Mutating a minibinder against a Flavobacteriaceae lipocalin-like domain-containing protein

Target: MKKSIIIVFLAIFTAFSCSTDNEDDSGNTQETTINLLGTWVLTDLRIDENTNDDDLNFAKQLLDAFSALDCDIVTFTFRNDNTVTSEDKTNFIIQNVTAGAGGLSVDCPTESVSETTTWSLDGDQLTFINDDLEEETITIELEDENTLIIAGSDINANNYTGADAVFTKQ

Starting binder (86 residues): KKHFFFSFFDLYLGIARAYRKWAEEELKKAGEEKKEILKEFIKFLKEMEKKFEELVEEGDIEKFKELRKKFMEMLEEFMEELKKNQ

Computed backbone of the complex, before any changes:
Amino acid sequence: MKKSIIIVFLAIFTAFSCSTDNEDDSGNTQETTINLLGTWVLTDLRIDENTNDDDLNFAKQLLDAFSALDCDIVTFTFRNDNTVTSEDKTNFIIQNVTAGAGGLSVDCPTESVSETTTWSLDGDQLTFINDDLEEETITIELEDENTLIIAGSDINANNYTGADAVFTKQ
Amino acid sequence: KKHFFFSFFDLYLGIARAYRKWAEEELKKAGEEKKEILKEFIKFLKEMEKKFEELVEEGDIEKFKELRKKFMEMLEEFMEELKKNQ
């Protein structure tokens, strides 16, 4: 049984989302690790109020469609062994788009790219080993225990400057 | 690095391909007036596919945005014409 959501693409341009009560716990590092631990799903793009970028608006509509399909298009899983795994379906969206008289239809991709790297957190500074096998540090924001914000410019400056990526804890 | 967002270049290439496949199927069953519109639409889509393929290799964001704007404007015009001739 296959679910699809039709995206009305042609409307885009008109319309245009430690505590350490126990001091024998490892202090700040353990509390920080606990806050980031788990699986985070990309659920939204928060586009800056004065940004009028049709491509960012379309990407946000796609994320809304995937959320409605219960499709976890991108996930990060942070573990207490200092590994993080990404599951990324975005390279497979294009094979799952069809067109019709009513616009574009999208299905949840069944294929993904899975990659695992190491991570550490110092305050709001997330350090990981990137695809070039170099250390990279970005600033993250834990807006609350279930909401992780990463600047779009830290993800892909050419495509996502002007927006923040919003991840929701599963 | 985590590049979990798709490239806009690849997205619009795929959209052009999806509409071309749809238009080619529509052409097989179209009446004479729709046939002319569909042939012009398919020609336009093939031209856009070629141009988007070139930009995927170049990576020029400003040229991409210009081409995408033209593509979306023309796509809307063709789709409106096709709806009028249902």
């Amino acid at each position: 049984m296959k679910k699809s959501i039709i995206i009305v693409f042609l409307a885009i341009f008109t319309a245009f989302s430690c505590s350490t009560d126990n001091e024998d716990d490892s202090g700040n590092t353990q509390e920080t690790t606990i806050n980031l631990l788990g699986t985070w799903v990309l659920t939204d793009l928060r586009i800056d109020e004065n940004t009028n970028d049709d491509d960012l608006n379309f990407a946000k509509q796609l994320l809304d469609a995937f959320s409605a399909l219960d499709c976890d298009i991108v996930t990060f899983t942070f573990r207490n062994d200092n590994t993080v795994t990404s599951e990324d379906k975005t390279n497979f969206i294009i094979q799952n788009v069809t067109a019709g008289a009513g616009g574009l239809s999208v299905d949840c991709p069944t294929e993904s790219v899975s990659e695992t790297t190491t991570w550490s957190l110092d305050g709001d500074q997330l350090t990981f080993i990137n695809d070039d096998l170099e250390e990279e540090t970005i600033t993250i924001e834990l807006e609350d225990e279930n909401t992780l914000i990463i600047a779009g410019s830290d993800i892909n400056a050419n495509n996502y400057t002007g927006a923040d990526a919003v991840f929701t804890k599963q | 690095k985590k590049h979990f967002f798709f490239s806009f270049f690849d997205l619009y290439l795929g959209i052009a391909r999806a509409y071309r496949k749809w238009a080619e199927e529509e052409l097989k069953k179209a009446g004479e007036e729709k046939k002319e519109i569909l042939k012009e639409f398919i020609k336009f889509l093939k031209e856009m596919e070629k141009k988007f393929e070139e930009l995927v290799e170049e990576g020029d964001i400003e040229k991409f945005k210009e081409l995408r704007k033209k593509f979306m404007e023309m796509l809307e015009e063709f789709m409106e014409e096709l709806k009028k001739n249902q």

In the starting model, the binder's N-terminal loop lay against a largely hydrophobic target surface including L42, F76, I155 and Y160. Binder helix 1 ran past target F58, L62 and L104, and helix 3 faced the target's acidic D53, D54 and D55. All structures and binding changes here were computed, not measured. Mutations always refer to the binder, and the baseline means the best design so far.

1. Given Y12F/Y19N, predicted binding dropped sharply. In helix 1, Y12 had hydrogen-bonded to target D55, and Y19 had rested on target A99 and L104. Phenylalanine lacks the hydroxyl and asparagine offers little hydrophobic surface, so either could have been responsible. The mutant had no reliable pose to inspect.

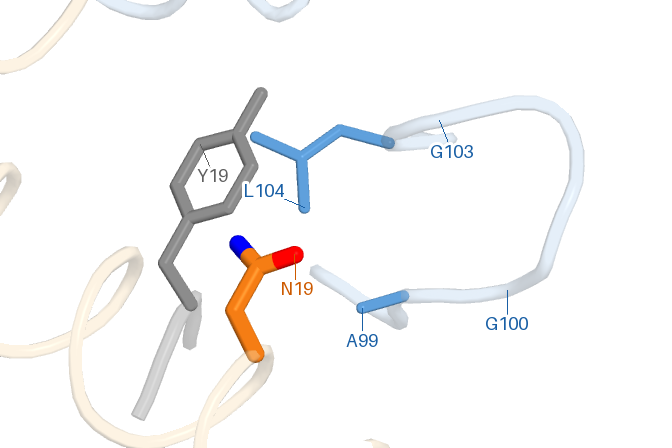
Y19N near target A99, G100 and L104, with the old side chain gray, the new one orange and target residues blue. These views use one predicted model apiece and draw its polar contacts as dashes; the text counts only contacts that most of the models share.

2. With L11E/K65I/R68E in place, the binder was predicted to fall far short of the baseline. L11 in helix 1 had packed against target F58 and L62, while K65 and R68 in helix 3 had formed salt bridges to the aspartates. No convincing complex emerged, plausibly because acids now faced both a greasy patch and an acidic one.

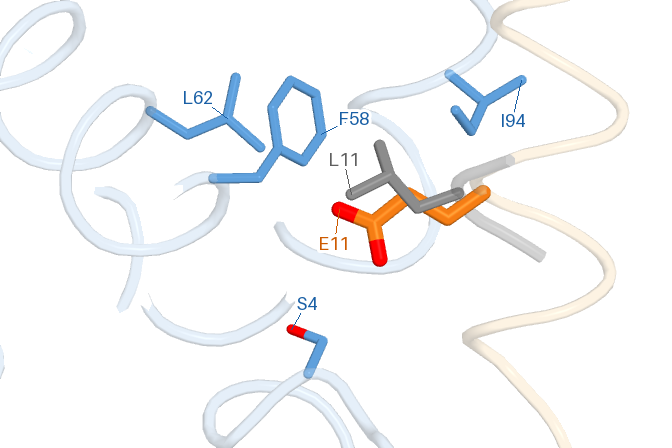
L11E beside target F58, L62 and I94.

3. For R68K/E76Y, modelled binding persisted about unchanged. K68 kept the salt bridge to target D55 but not D54, and Y76, also in helix 3, found no steady partner. The pose shifted and binder K65 lost its salt bridges, so the full set of charge pairs seemed dispensable.

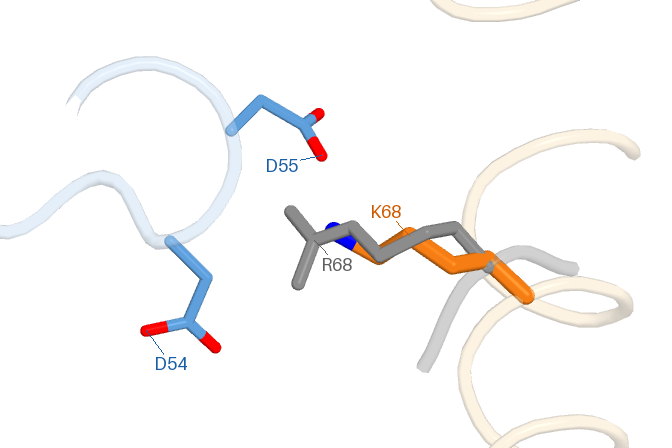
R68K beside target D54 and D55.

4. Given K2M/F6P/Y19R, predicted binding stayed level. In a shifted pose, loop residue M2 reached target F76, F128 and I138. P6 gave up target L62 but kept T90, I93 and the backbone hydrogen bond to Y160. R19 lost target L104, stayed on A99 and hydrogen-bonded to the G100 backbone. Gains and losses may have cancelled.

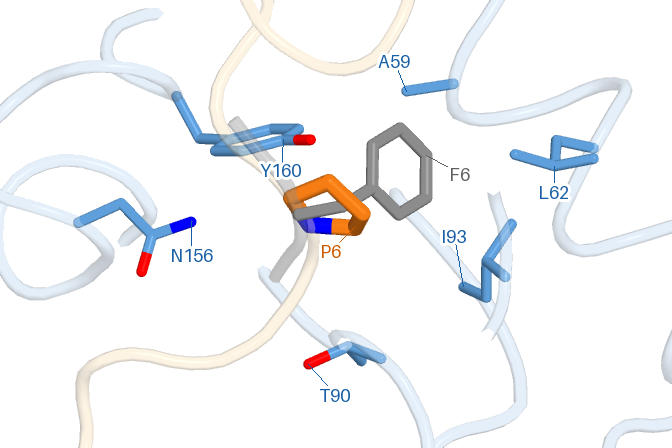
F6P among target L62, T90, I93 and Y160.

5. With F8L/Y19P/L75M, the binder appeared in the model to underperform the baseline badly, and could not be placed with confidence. F8 in helix 1 had lain against target D55, A59, N159 and Y160, whereas L75 in helix 3 had only grazed target F9. Losing the ring at 8 could have hurt, as could a helix-breaking proline at 19.

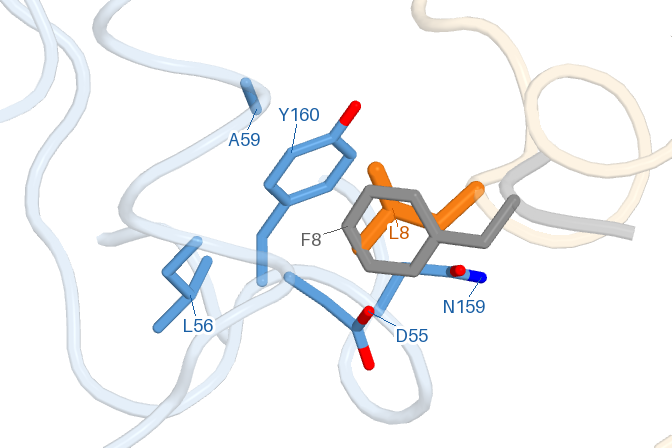
F8L among target D55, A59, N159 and Y160.

6. For K2H/F4S/W22Y, predicted binding improved, and this became the baseline. H2 had no steady contact, S4 kept target I155 but lost F76, and Y22 in helix 1 covered target A99, G100 and A101 as tryptophan had. Binder F8 gained a backbone hydrogen bond to target N159. That may have helped, but the contacts did not single out a mutation.

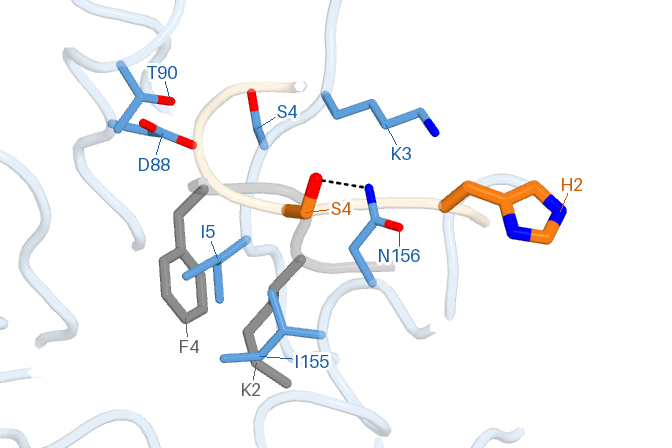
F4S and K2H near target D88, T90 and I155.

7. Given H3K/S4F/I61K, computed binding held steady. In the loop, K3 merely brushed the target, and the restored F4 traded target I155 for F76. K61 in helix 3 hydrogen-bonded to the target N158 backbone, while binder K65 lost its salt bridges. This suggested that removing phenylalanine had not by itself driven the previous gain.

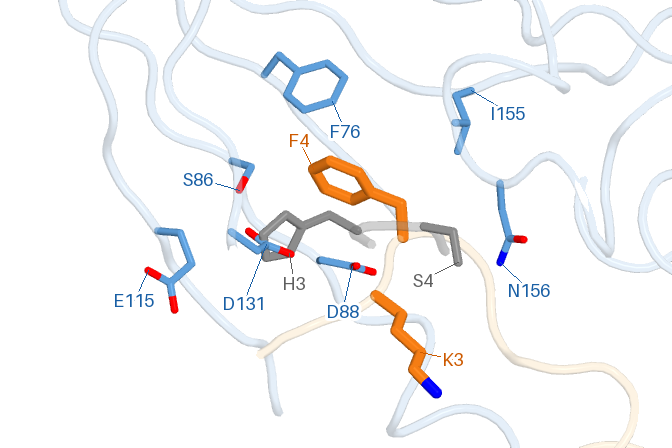
S4F and H3K near target F76, D88 and I155.

8. With S4K/S7D/R68L, the binder was predicted to underperform the baseline. K4 swapped packing on target I155 for a backbone hydrogen bond to T90, and loop position 7 still only grazed target N159. L68 could form no salt bridges and hardly reached target D55. Lost charge pairing was a plausible cause, though binder F5 also slipped off target I155.

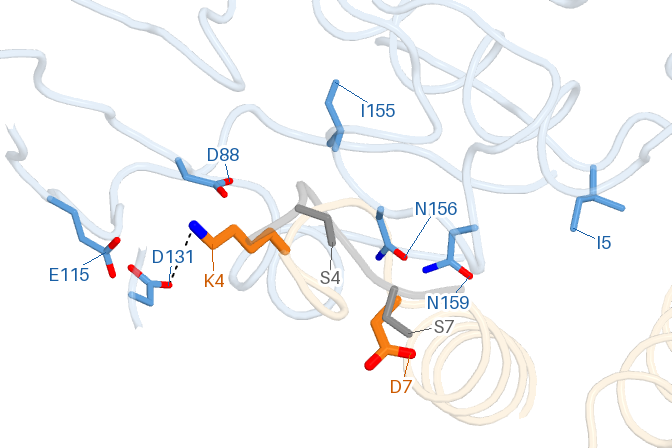
S4K and S7D near target D88, I155 and N159.

9. For K1R/F6E/S7L, modelled binding deteriorated. Loop residues 1 and 7 made only glancing contacts before and after. E6 lost the packing on target T90 and I93 and the backbone hydrogen bonds to T90 and Y160. The pose shifted, and binder F5 left target L42, I155 and Y160. A carboxylate at this largely nonpolar spot may have dislodged the loop.

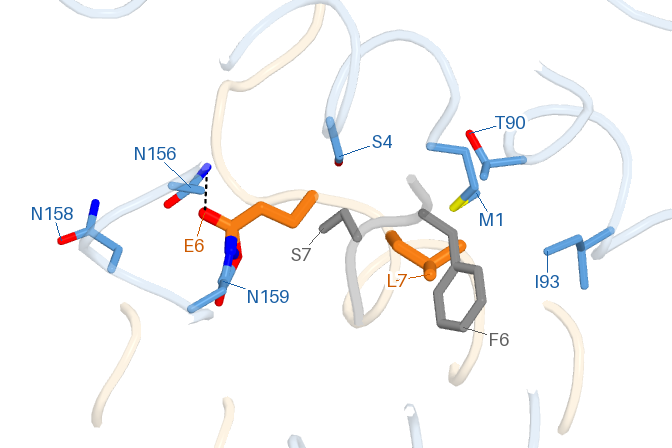
F6E and S7L near target T90, I93 and N159, with the old binder laid onto the new pose.

10. Given H3N/F6P, predicted binding stayed about the same. N3 only skimmed target D88. P6 dropped target I93 and the hydrogen bond to T90, but still packed on T90 and bonded to Y160 through its backbone. As in mutant 4, position 6 apparently did not need an aromatic ring.

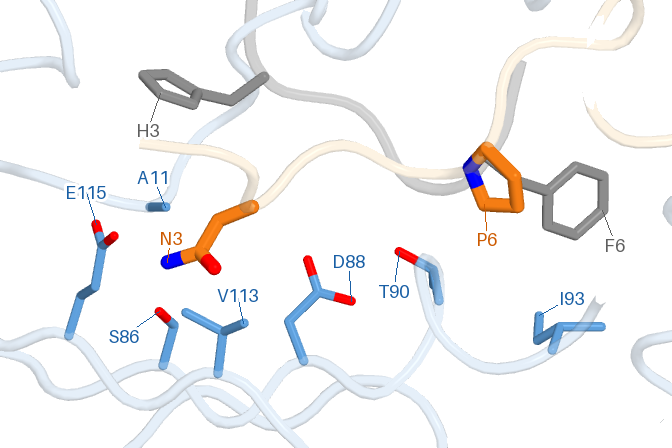
H3N and F6P near target D88, T90 and I93, with the old binder laid onto the new pose.

11. With H2F/F5W/R68L, the binder appeared weaker than the baseline in the prediction. F2 reached target F76, F128 and I138, but W5 kept only V74 and lost L42, I155 and Y160, perhaps because it was too bulky. L68 again gave up the salt bridges, so the blame could not be assigned to one site.

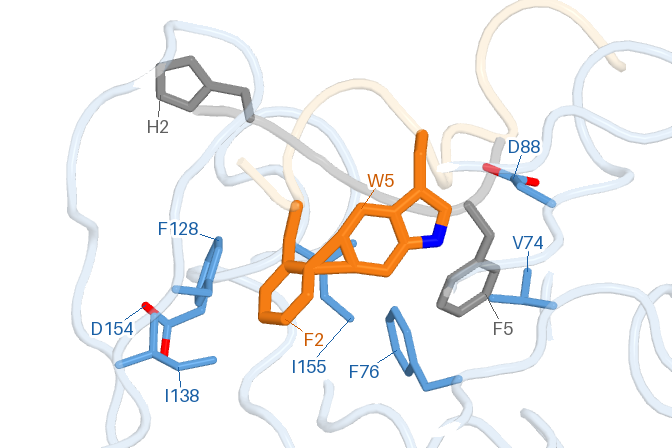
F5W and H2F near target V74, F76, F128 and I138, with the old binder laid onto the new pose.

12. For F6P/I15V, computed binding improved, and both mutations were carried forward. P6 made the same contacts as in mutant 10, and V15 in helix 1 stayed on target F58 and L104. Binder Y12 gained packing on target F58, while F8 lost target A59. Since F6P had appeared in two level mutants, the smaller valine may have helped the helix settle, but it was never tested alone.

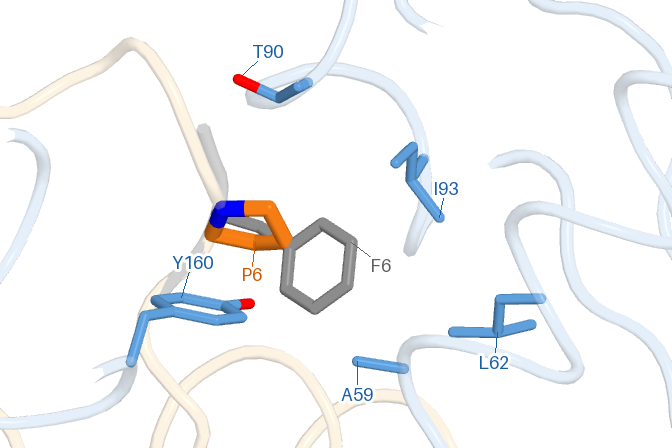
F6P among target L62, T90, I93 and Y160.

13. Given Y12L/K65E/M79F, predicted binding dropped steeply. Y12 had bonded to target D55 and packed on F58, K65 had paired with target D53 and D55, and M79 in helix 3 had touched target L10. None of the replacements held a steady contact, and the pose shifted, pulling binder P6 off target T90 and Y160. The missing hydroxyl and an acid facing aspartates were both reasonable suspects.

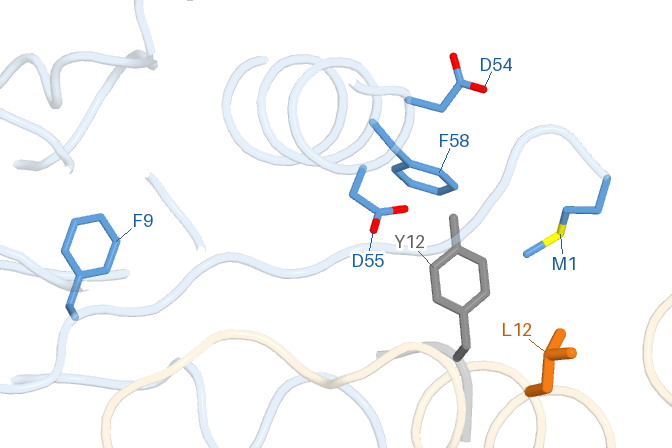
Y12L beside target D54, D55 and F58.

14. With S4Y/F5M/F9P, the binder was predicted to outbind the baseline and replaced it. Where serine had made a backbone hydrogen bond to target T90, Y4 packed across target V74, F76, S86 and D88, a mixed surface suited to a ring with a polar tip. Flexible M5 kept target L42, I155 and Y160 and exchanged A165 for L45. Binder position 9, early in helix 1, went from no steady contact to grazing target N159. Better loop packing seemed the likeliest explanation.

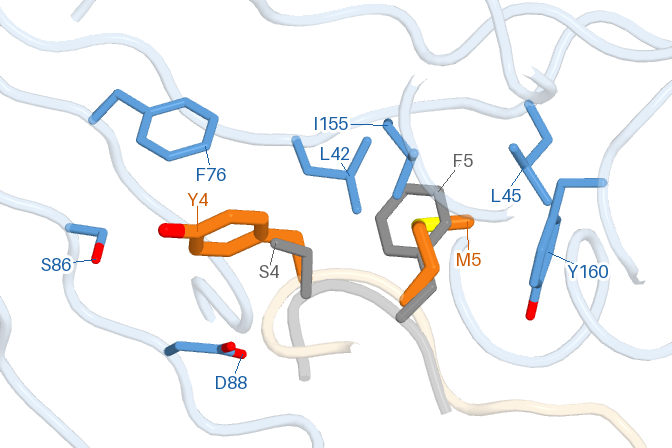
F5M and S4Y among target L42, L45, F76, S86, D88, I155 and Y160.

15. For P6A/L11S/E58K, modelled binding deteriorated markedly. A6 kept proline's contacts and added a backbone hydrogen bond to target T90, while binder loop position 58 stayed clear of the target. S11 lost leucine's packing on target F58, A59 and L62, and binder Y4 came off target V74, F76 and D88. Together with mutant 2, this pointed to a need for hydrophobic bulk at 11.

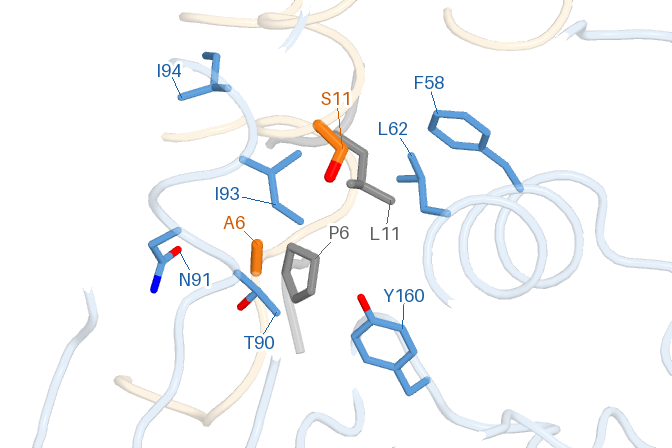
P6A and L11S near target F58, L62, T90 and Y160.

Mutant 14 was the best overall, with a confidently modelled interface and far better predicted binding than the start. It carried K2H/F4Y/F5M/F6P/F9P/I15V/W22Y.

Final binder: KHHYMPSFPDLYLGVARAYRKYAEEELKKAGEEKKEILKEFIKFLKEMEKKFEELVEEGDIEKFKELRKKFMEMLEEFMEELKKNQ

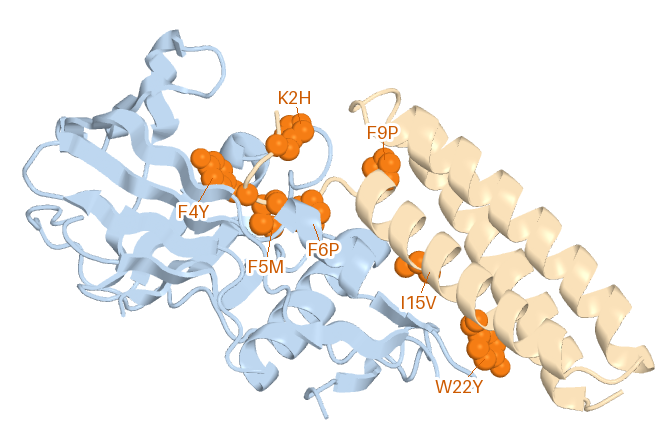
The final complex, with the target pale blue, the binder pale orange and side chains that differ from the start as orange spheres.

The mutations came in groups, so these lessons are inferences. In the binder's loop, the predictions favored tyrosine at 4 over the target's F76 patch, methionine or phenylalanine at 5 against target L42 and I155, and proline or phenylalanine at 6, bonded through its backbone to target Y160. In helix 1, they favored F8 against target N159 and Y160, L11 and V15 on target F58, and Y12 donating a hydrogen bond to target D55, with aromatics at 19 and 22 along target A99. In helix 3, they favored positive charges at 65 and 68 facing the target's aspartates, although individual salt bridges were expendable.

The substitutions to avoid, all seen in mutants with weaker predicted binding, were tryptophan at 5, glutamate at 6, leucine at 8, polar residues at 11, loss of the hydroxyl at 12, asparagine or proline at 19, and acidic or hydrophobic residues at 65 and 68.